A surface where greasy side chains lie beside exposed backbone poses two chemical problems: a binder has to cover the nonpolar parts and also replace the hydrogen bonds that buried polar groups would have made with water. Such was the site on this target, a bacterial peptidase A2 domain-containing protein, and the starting design was a minibinder of 75 residues. Every structure, gain, loss and tie described here was computed rather than measured.

Target sequence: MPVFNNVFLENTPDGKQRLSPNVLMKVGPVVPIEVSLPTSLVTAYTQLHKPLPPPEAGLVLIDTGATRSCVDDDVIRKLGVSPIRQGEVNNTTGKHTVNIYPAHFKFPSMKNFEIDFTSAIGVNIRTQKVNNQSIIALIGRDVLSRCTLIYNGPMGTFTLAI

Starting binder sequence: MFKKVTGTAILKGKTYKLKPSDFEVIAPDKEKKPYVVEIRLNGKIYEVLYAAPPDEDPDAEEKTFFFNITGEPIQ

The predicted pose of the binder on its target:
């Protein structure tokens, strides 16, 4: 069972480091991720002898408030993936049309664990950054229902076991 | 077999409406569903690999495609 453990640290005025609950609170539980073509398209590219686009690296935010996992629109479109359908989401400004994409997630820090999505929600999240890395995906409850997530706010730590 | 195909395509940041006559080839894998689709756009032919949804009805009469074109034209 792959496990990701993270701690957020901050520098103190005396040159030491300490746990930073405030960094975890502001940033959230993020995990390194690579986003790539869904398996069905990899098969088609290979059969047609087409070069695969390189994976897009970034961070995924673990989001218990999301029912379904999401991928950044610009990231998945850069990979050349076409939407398979359109859907709607509601927010405070009304209903919004979103694209639904197949996508492949790989977790380099979790023994290269992989998830192949048939239907991930396209969102605009790439502008959120942590240490100069963009958040390019969200892991929702569709994945988390099969995980153990421990969020330790007082310590500024979290653990994700898949 | 689809009798009526329509869609949209994004090419170099612009969105185009596709009418049935813009579709030159639609070649589904009978056992797996990445479509190989050739569409005419701006006087050129583009080949697009399209992952079909898992719940798609292969006997449906109509299909709306949503293409994201990142490759060069083939013709």
């Amino acid at each position: 069972m792959p496990v990701f453990n993270n701690v957020f640290l901050e520098n103190t005025p005396d040159g030491k480091q300490r746990l930073s609950p405030n960094v975890l609170m502001k940033v959230g539980p993020v995990v390194p991720i690579e986003v790539s073509l869904p398996t069905s398209l990899v098969t088609a590219y290979t059969q047609l002898h087409k070069p695969l686009p390189p994976p897009e690296a970034g961070l995924v935010l673990i989001d218990t408030g999301a029912t379904r996992s999401c991928v950044d629109d610009d990231v998945i479109r850069k990979l050349g993936v076409s939407p398979i359908r359109q859907g709607e989401v509601n927010n405070t400004t009304g209903k919004h049309t979103v694209n639904i994409y197949p996508a492949h997630f790989k977790f380099p820090s979790m023994k290269n664990f992989e998830i192949d999505f048939t239907s991930a929600i396209g969102v605009n999240i790439r502008t959120q950054k942590v240490n100069n890395q963009s958040i390019i995906a969200l892991i929702g409850r569709d994945v988390l229902s099969r995980c153990t997530l421990i969020y330790n706010g007082p310590m500024g730590t979290f653990t994700l076991a898949i | 077999m689809f009798k009526k195909v329509t869609g949209t395509a994004i090419l170099k940041g612009k969105t185009y409406k596709l009418k049935p006559s813009d579709f030159e080839v639609i070649a589904p894998d009978k056992e797996k569903k990445p479509y190989v689709v050739e569409i005419r756009l701006n006087g050129k032919i583009y080949e697009v690999l399209y992952a079909a949804p898992p719940d798609e009805d292969p006997d449906a009469e109509e299909k709306t495609f949503f293409f994201n074109i990142t490759g060069e034209p083939i013709q």

Each mutant was built on the current lead, initially the starting design, and compared with it. All mutations were in the binder.

N68Y replaced an asparagine that hydrogen-bonded to the backbone of target Arg77 and Val81 and, through its own backbone, to Ser82. The mutant was predicted to bind far worse. No reliable bound structure emerged, perhaps because a bulky ring could not reproduce the small amide's bonds.

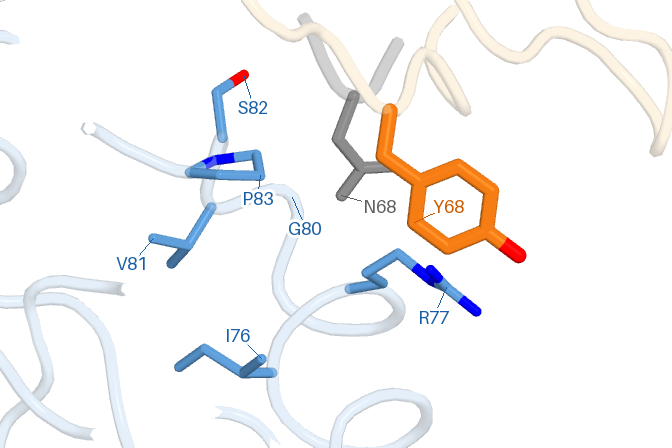
N68Y overlaid on the earlier pose near target Arg77, Val81 and Ser82, with the old side chain gray, the new one orange and target residues blue. Dashes in these pictures mark polar contacts in a single prediction; the description keeps to bonds found in a majority of the models.

L49I altered a strand leucine that lay against target Ala44, Tyr45, Leu48 and Lys50. Predicted binding was about the same, and leucine stayed. Isoleucine lost Ala44 but kept the others, suggesting that this largely helical patch tolerated a reshaped hydrocarbon.

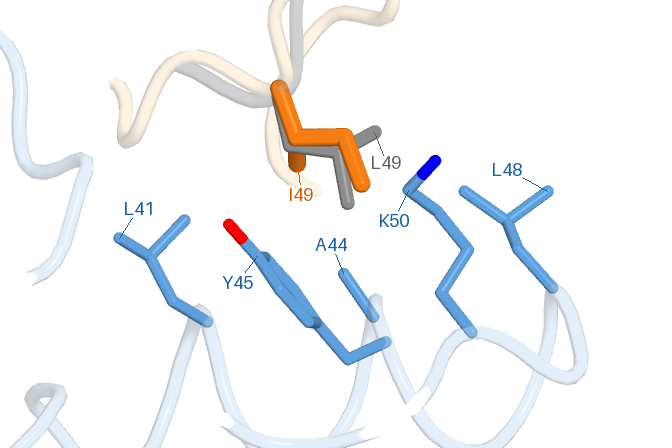
L49I beside target Ala44, Tyr45, Leu48 and Lys50.

E47N/D55E changed two salt-bridging residues: Glu47 paired with target Lys50, and Asp55 with target Arg85. The pair was predicted to bind worse, and its placement was uncertain. Either removing the first charge or moving the second outward could have been responsible.

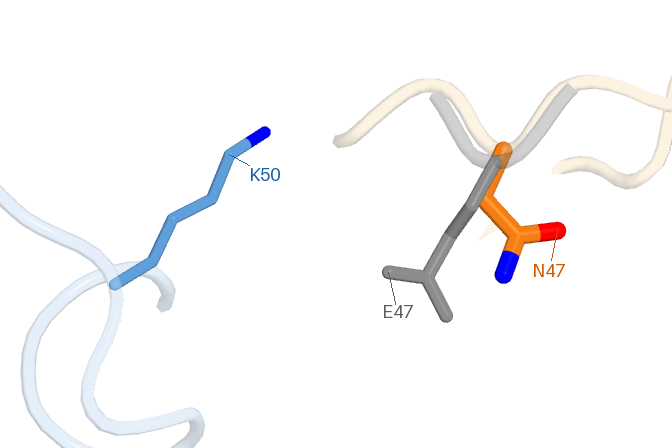
E47N beside target Lys50.

K32R/Y50I changed a loop lysine without lasting target contacts and a tyrosine that grazed target Leu41, Ser82, Pro83 and Ile84. This mutant was predicted to bind better and became the current lead. Ile50 settled against target Ser82 and binder Asn68 against Val81, while binder Ala51 lost Leu41. These shifts did not reveal which mutation helped.

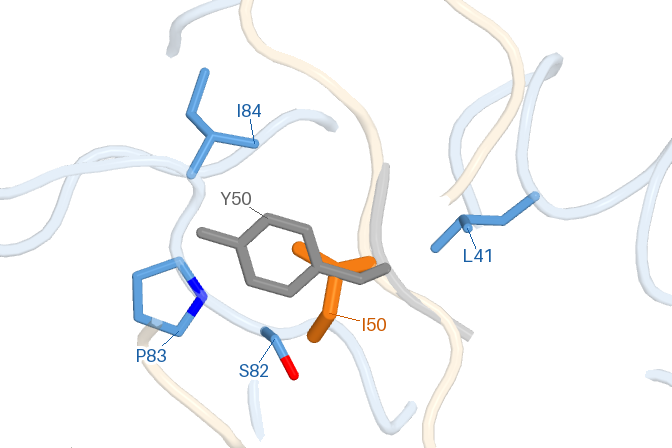
Y50I among target Leu41, Ser82, Pro83 and Ile84.

I50H/P54N/D55N replaced the isoleucine touching target Ser82, a proline resting on target Thr118, and the aspartate paired with target Arg85. Predicted binding was far worse, with no dependable model of the complex. Lost charge, a looser loop or added polarity might each have contributed.

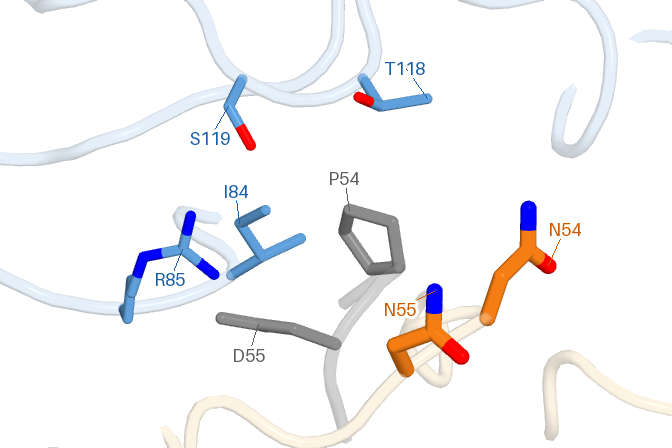
P54N and D55N overlaid on the earlier pose near target Arg85 and Thr118.

A51I enlarged a strand alanine that touched target Pro102. The mutant was predicted to bind far worse and could not be placed with confidence. Most likely, a space that suited a methyl group had no room for a branched side chain.

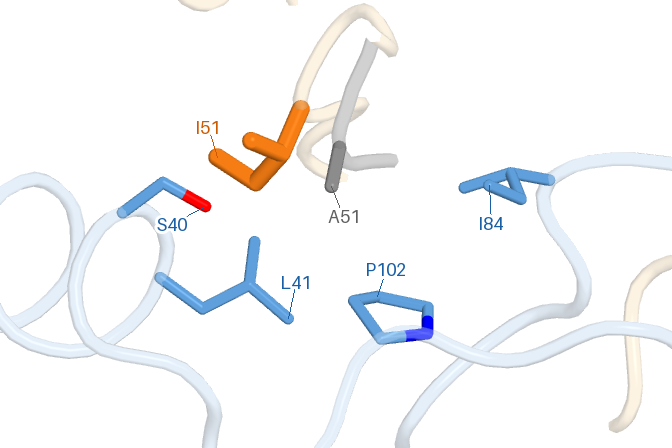
A51I overlaid on the earlier pose near target Leu41, Ile84 and Pro102.

L49V/N68D/T70V changed the leucine on the target's helical patch, the backbone-binding asparagine, and a threonine against target Gly80. It was predicted to bind far worse, leaving its contacts unresolved. Aspartate lacks asparagine's side-chain hydrogen-bond donor, a plausible cause, though either valine could also have mattered.

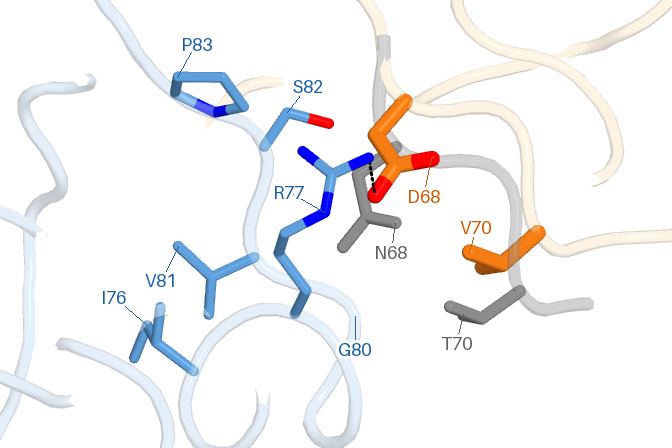
N68D and T70V near target Arg77, Gly80, Val81 and Ser82.

E47R/L49M/F67Y reversed the charge facing target Lys50, replaced the leucine on the helical patch, and added a hydroxyl to a phenylalanine that skimmed target Ser82. Binding was predicted to be far worse, and no convincing complex formed. Repulsion from Lys50 was one possible reason among the combined changes.

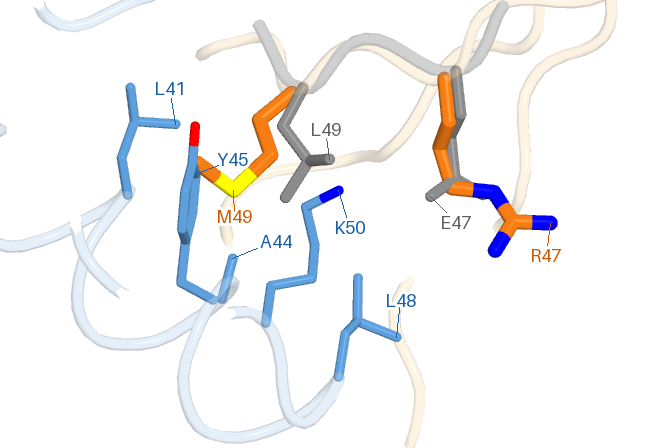
E47R and L49M overlaid on the earlier pose near target Tyr45, Leu48 and Lys50.

D55Q/F66W/F67H altered the aspartate paired with target Arg85, the ring lying across target Pro83, Arg85 and Gln86, and its neighbor near Ser82. The mutant was predicted to bind far worse. Without a trustworthy structure, the lost charge could not be weighed against the altered rings.

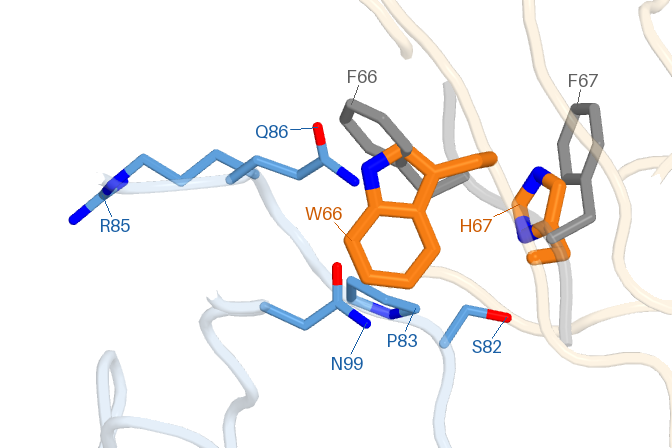
F66W and F67H overlaid on the earlier pose near target Ser82, Pro83, Arg85 and Gln86.

P34Y replaced a strand proline that, in the current lead, touched target Ser40, Leu41 and Ala44. It was predicted to bind better and was carried forward. Tyr34 kept Ala44 and hydrogen-bonded to target Gln47, while binder Ala51 regained Leu41. Tyrosine probably suited this helix by combining a packing surface with a polar tip.

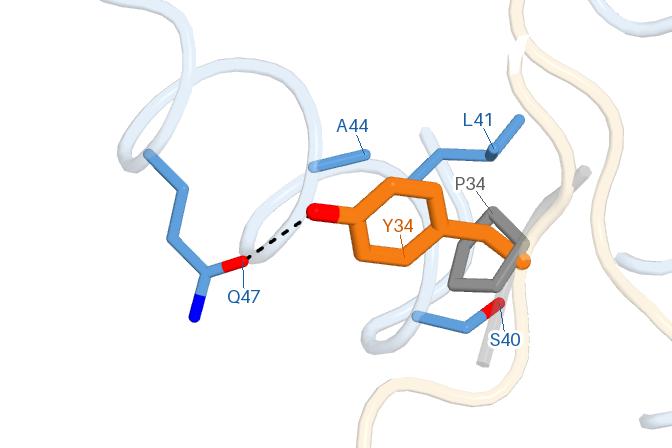
P34Y beside target Ser40, Leu41, Ala44 and Gln47.

L49N/N68Y exchanged the leucine against target Tyr45 and Leu48 and the asparagine bonded to target Arg77 and Val81. The prediction was for far worse binding, with no settled placement. N68Y alone had already been damaging, so this said little about Asn49.

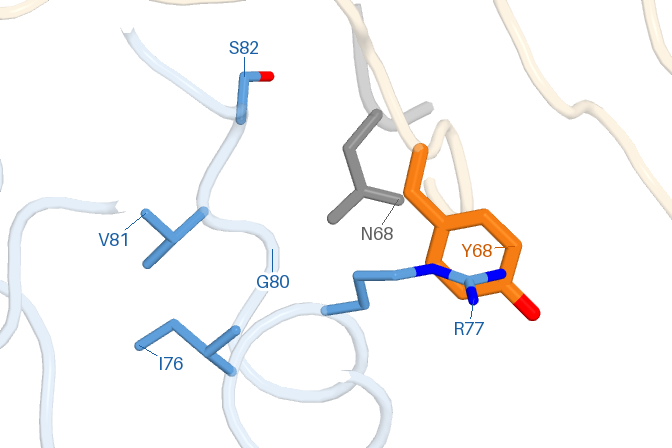
N68Y overlaid on the earlier pose near target Arg77, Val81 and Ser82.

L49D put an acid where leucine met target Ala44, Tyr45, Leu48 and Lys50. This mutant was predicted to bind far worse and gave no reliable interface. Burying a charge on that greasy patch probably cost more than any attraction to Lys50 could repay.

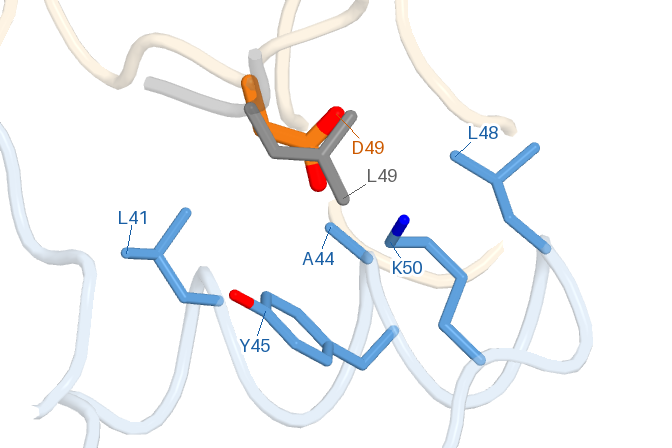
L49D overlaid on the earlier pose near target Ala44, Tyr45, Leu48 and Lys50.

I50Y returned tyrosine to a position where isoleucine now only brushed target Leu41 and Ser82. The mutant was predicted to bind better and became the current lead. Tyr50 pressed against target Ser82 and Ile84 and hydrogen-bonded to the Pro83 backbone; binder Tyr34 also reached Thr43, and binder Phe66 reached Ile84. The original tyrosine had hardly engaged the target, so its value apparently depended on context, which now included Arg32 and Tyr34.

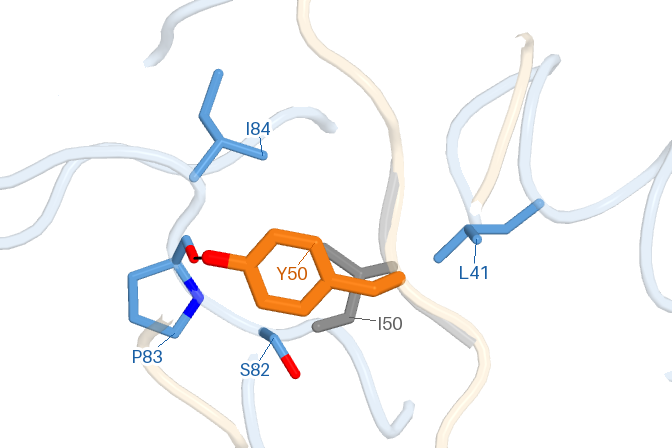
I50Y among target Leu41, Ser82, Pro83 and Ile84.

F67S removed a ring that made only glancing contact with target Ser82. Predicted binding became far worse. Serine grazed the same residue, but the Thr43 contact, the Pro83 hydrogen bond and Phe66's contact with Ile84 disappeared, although binder Ala51 gained target Pro102. Phe67 may have braced the binder's own structure, positioning the residues around it.

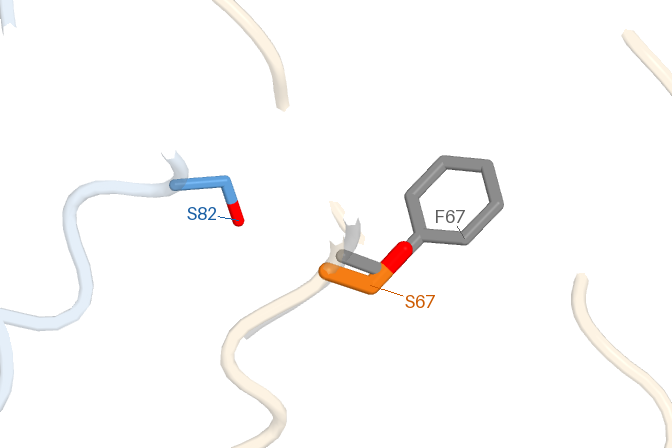
F67S beside target Ser82.

V36I/N68Q enlarged a valine just within reach of target Leu48 and lengthened the asparagine bonded to the target backbone. The pair was predicted to bind worse. Ile36 made fuller contact with Leu48, but Gln68 lost the bonds to Arg77 and Val81, and binder Tyr34 lost Thr43. The longer amide probably overshot its partners, though it was not tested alone.

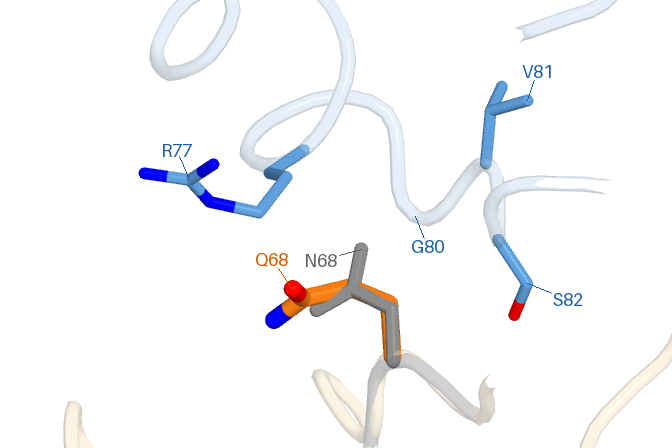
N68Q near target Arg77, Gly80, Val81 and Ser82.

Y34D/A51V/N68S replaced the tyrosine bonded to target Gln47, the alanine against target Leu41, and the backbone-binding asparagine. This mutant was predicted to bind far worse, and its position remained unclear. Lost hydrogen bonds and crowding at position 51 were both plausible causes.

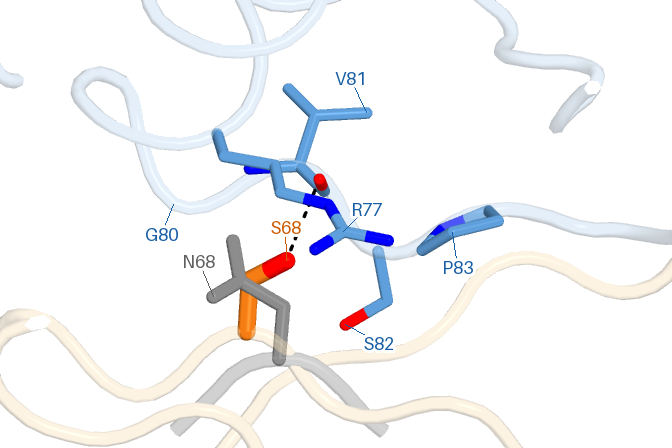
N68S near target Arg77, Val81 and Ser82.

F66I replaced the ring spanning target Pro83, Ile84, Arg85 and Gln86. It was predicted to bind about equally well, and phenylalanine was retained. Isoleucine kept Pro83 and Gln86, while binder Asp29 gained a hydrogen bond to target Gln47. Aromaticity thus seemed dispensable here.

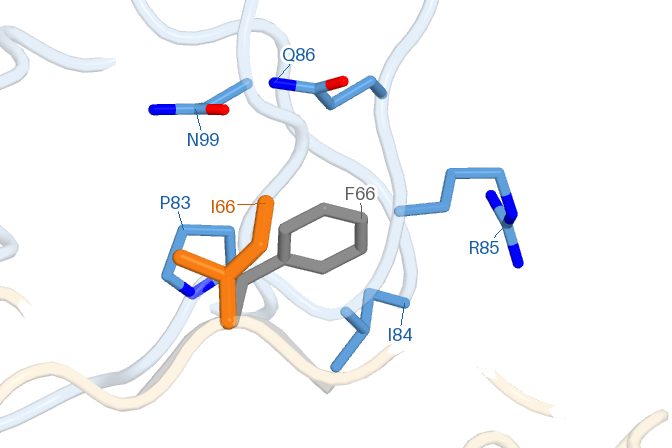
F66I beside target Pro83, Ile84, Arg85 and Gln86.

N68K substituted a long, charged side chain for the amide bonded to target Arg77 and Val81. Binding was predicted to be far worse. Lysine still touched Arg77 and kept the backbone bond to Ser82, but the bonds to Arg77 and Val81 vanished, as did binder Asp55's salt bridge. These losses apparently outweighed a new bond from binder Asp29 to target Gln47.

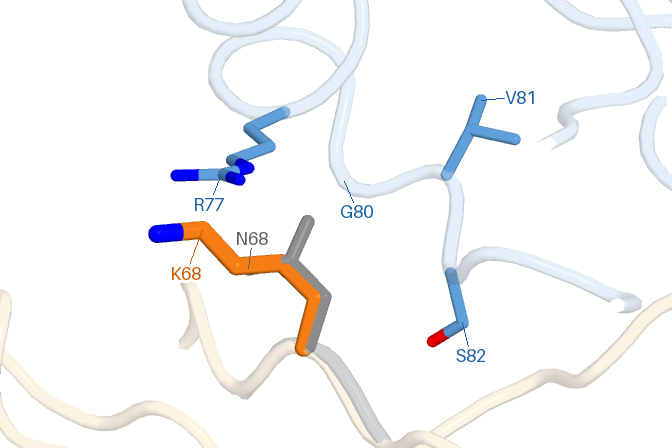
N68K near target Arg77, Gly80, Val81 and Ser82.

T15E/E38K/A52Y changed two strand residues and a loop residue, none in sustained contact with the target. The mutant was predicted to bind better and became the current lead. The new residues also stayed off the interface, while binder Ala51 gained target Pro102 and binder Phe66 lost Ile84. The contacts did not explain the improvement.

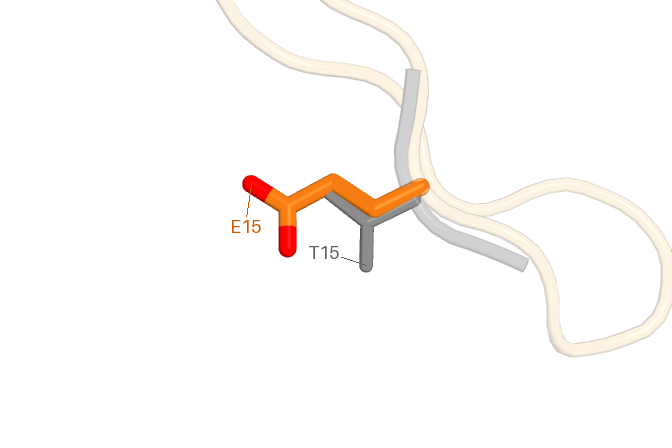
T15E, with no target residue near enough to be drawn.

That mutant was the best design overall. It differed from the start by T15E/K32R/P34Y/E38K/A52Y and was predicted to bind far better, with a confidently modelled interface.

Final binder sequence: MFKKVTGTAILKGKEYKLKPSDFEVIAPDKERKYYVVKIRLNGKIYEVLYAYPPDEDPDAEEKTFFFNITGEPIQ

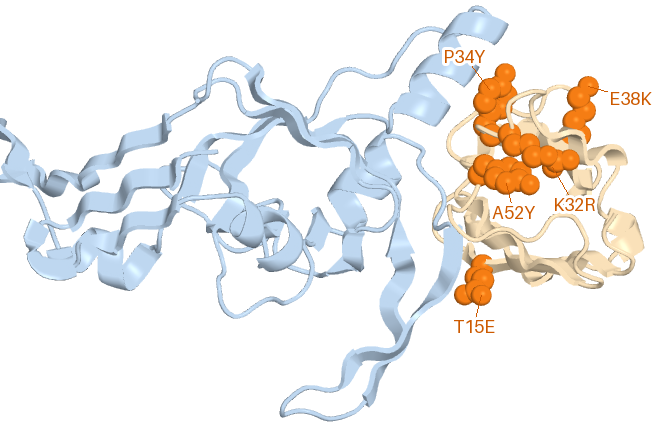
The final complex, with the target pale blue, the binder pale orange and side chains that differ from the start as orange spheres.

Along the target's stretch from Arg77 to Gln86, the predictions favored asparagine at binder position 68 for backbone hydrogen bonds, tyrosine at 50 once Arg32 and Tyr34 were present, and a hydrophobe, phenylalanine or isoleucine, at 66. Against the target's helix, they favored tyrosine at 34 to reach Gln47, leucine or isoleucine at 49, and a small alanine at 51 between Leu41 and Pro102. Binder Pro53, Pro54 and Thr70 completed the interface but were never varied alone. The starting salt bridges were not among the final contacts, although every combination altering binder Glu47 or Asp55 was predicted to bind worse. The predictions argued most clearly against replacing Asn68, putting an acid at 49, adding branched bulk at 51, or shrinking Phe67 to a small polar residue, however little it touched the target.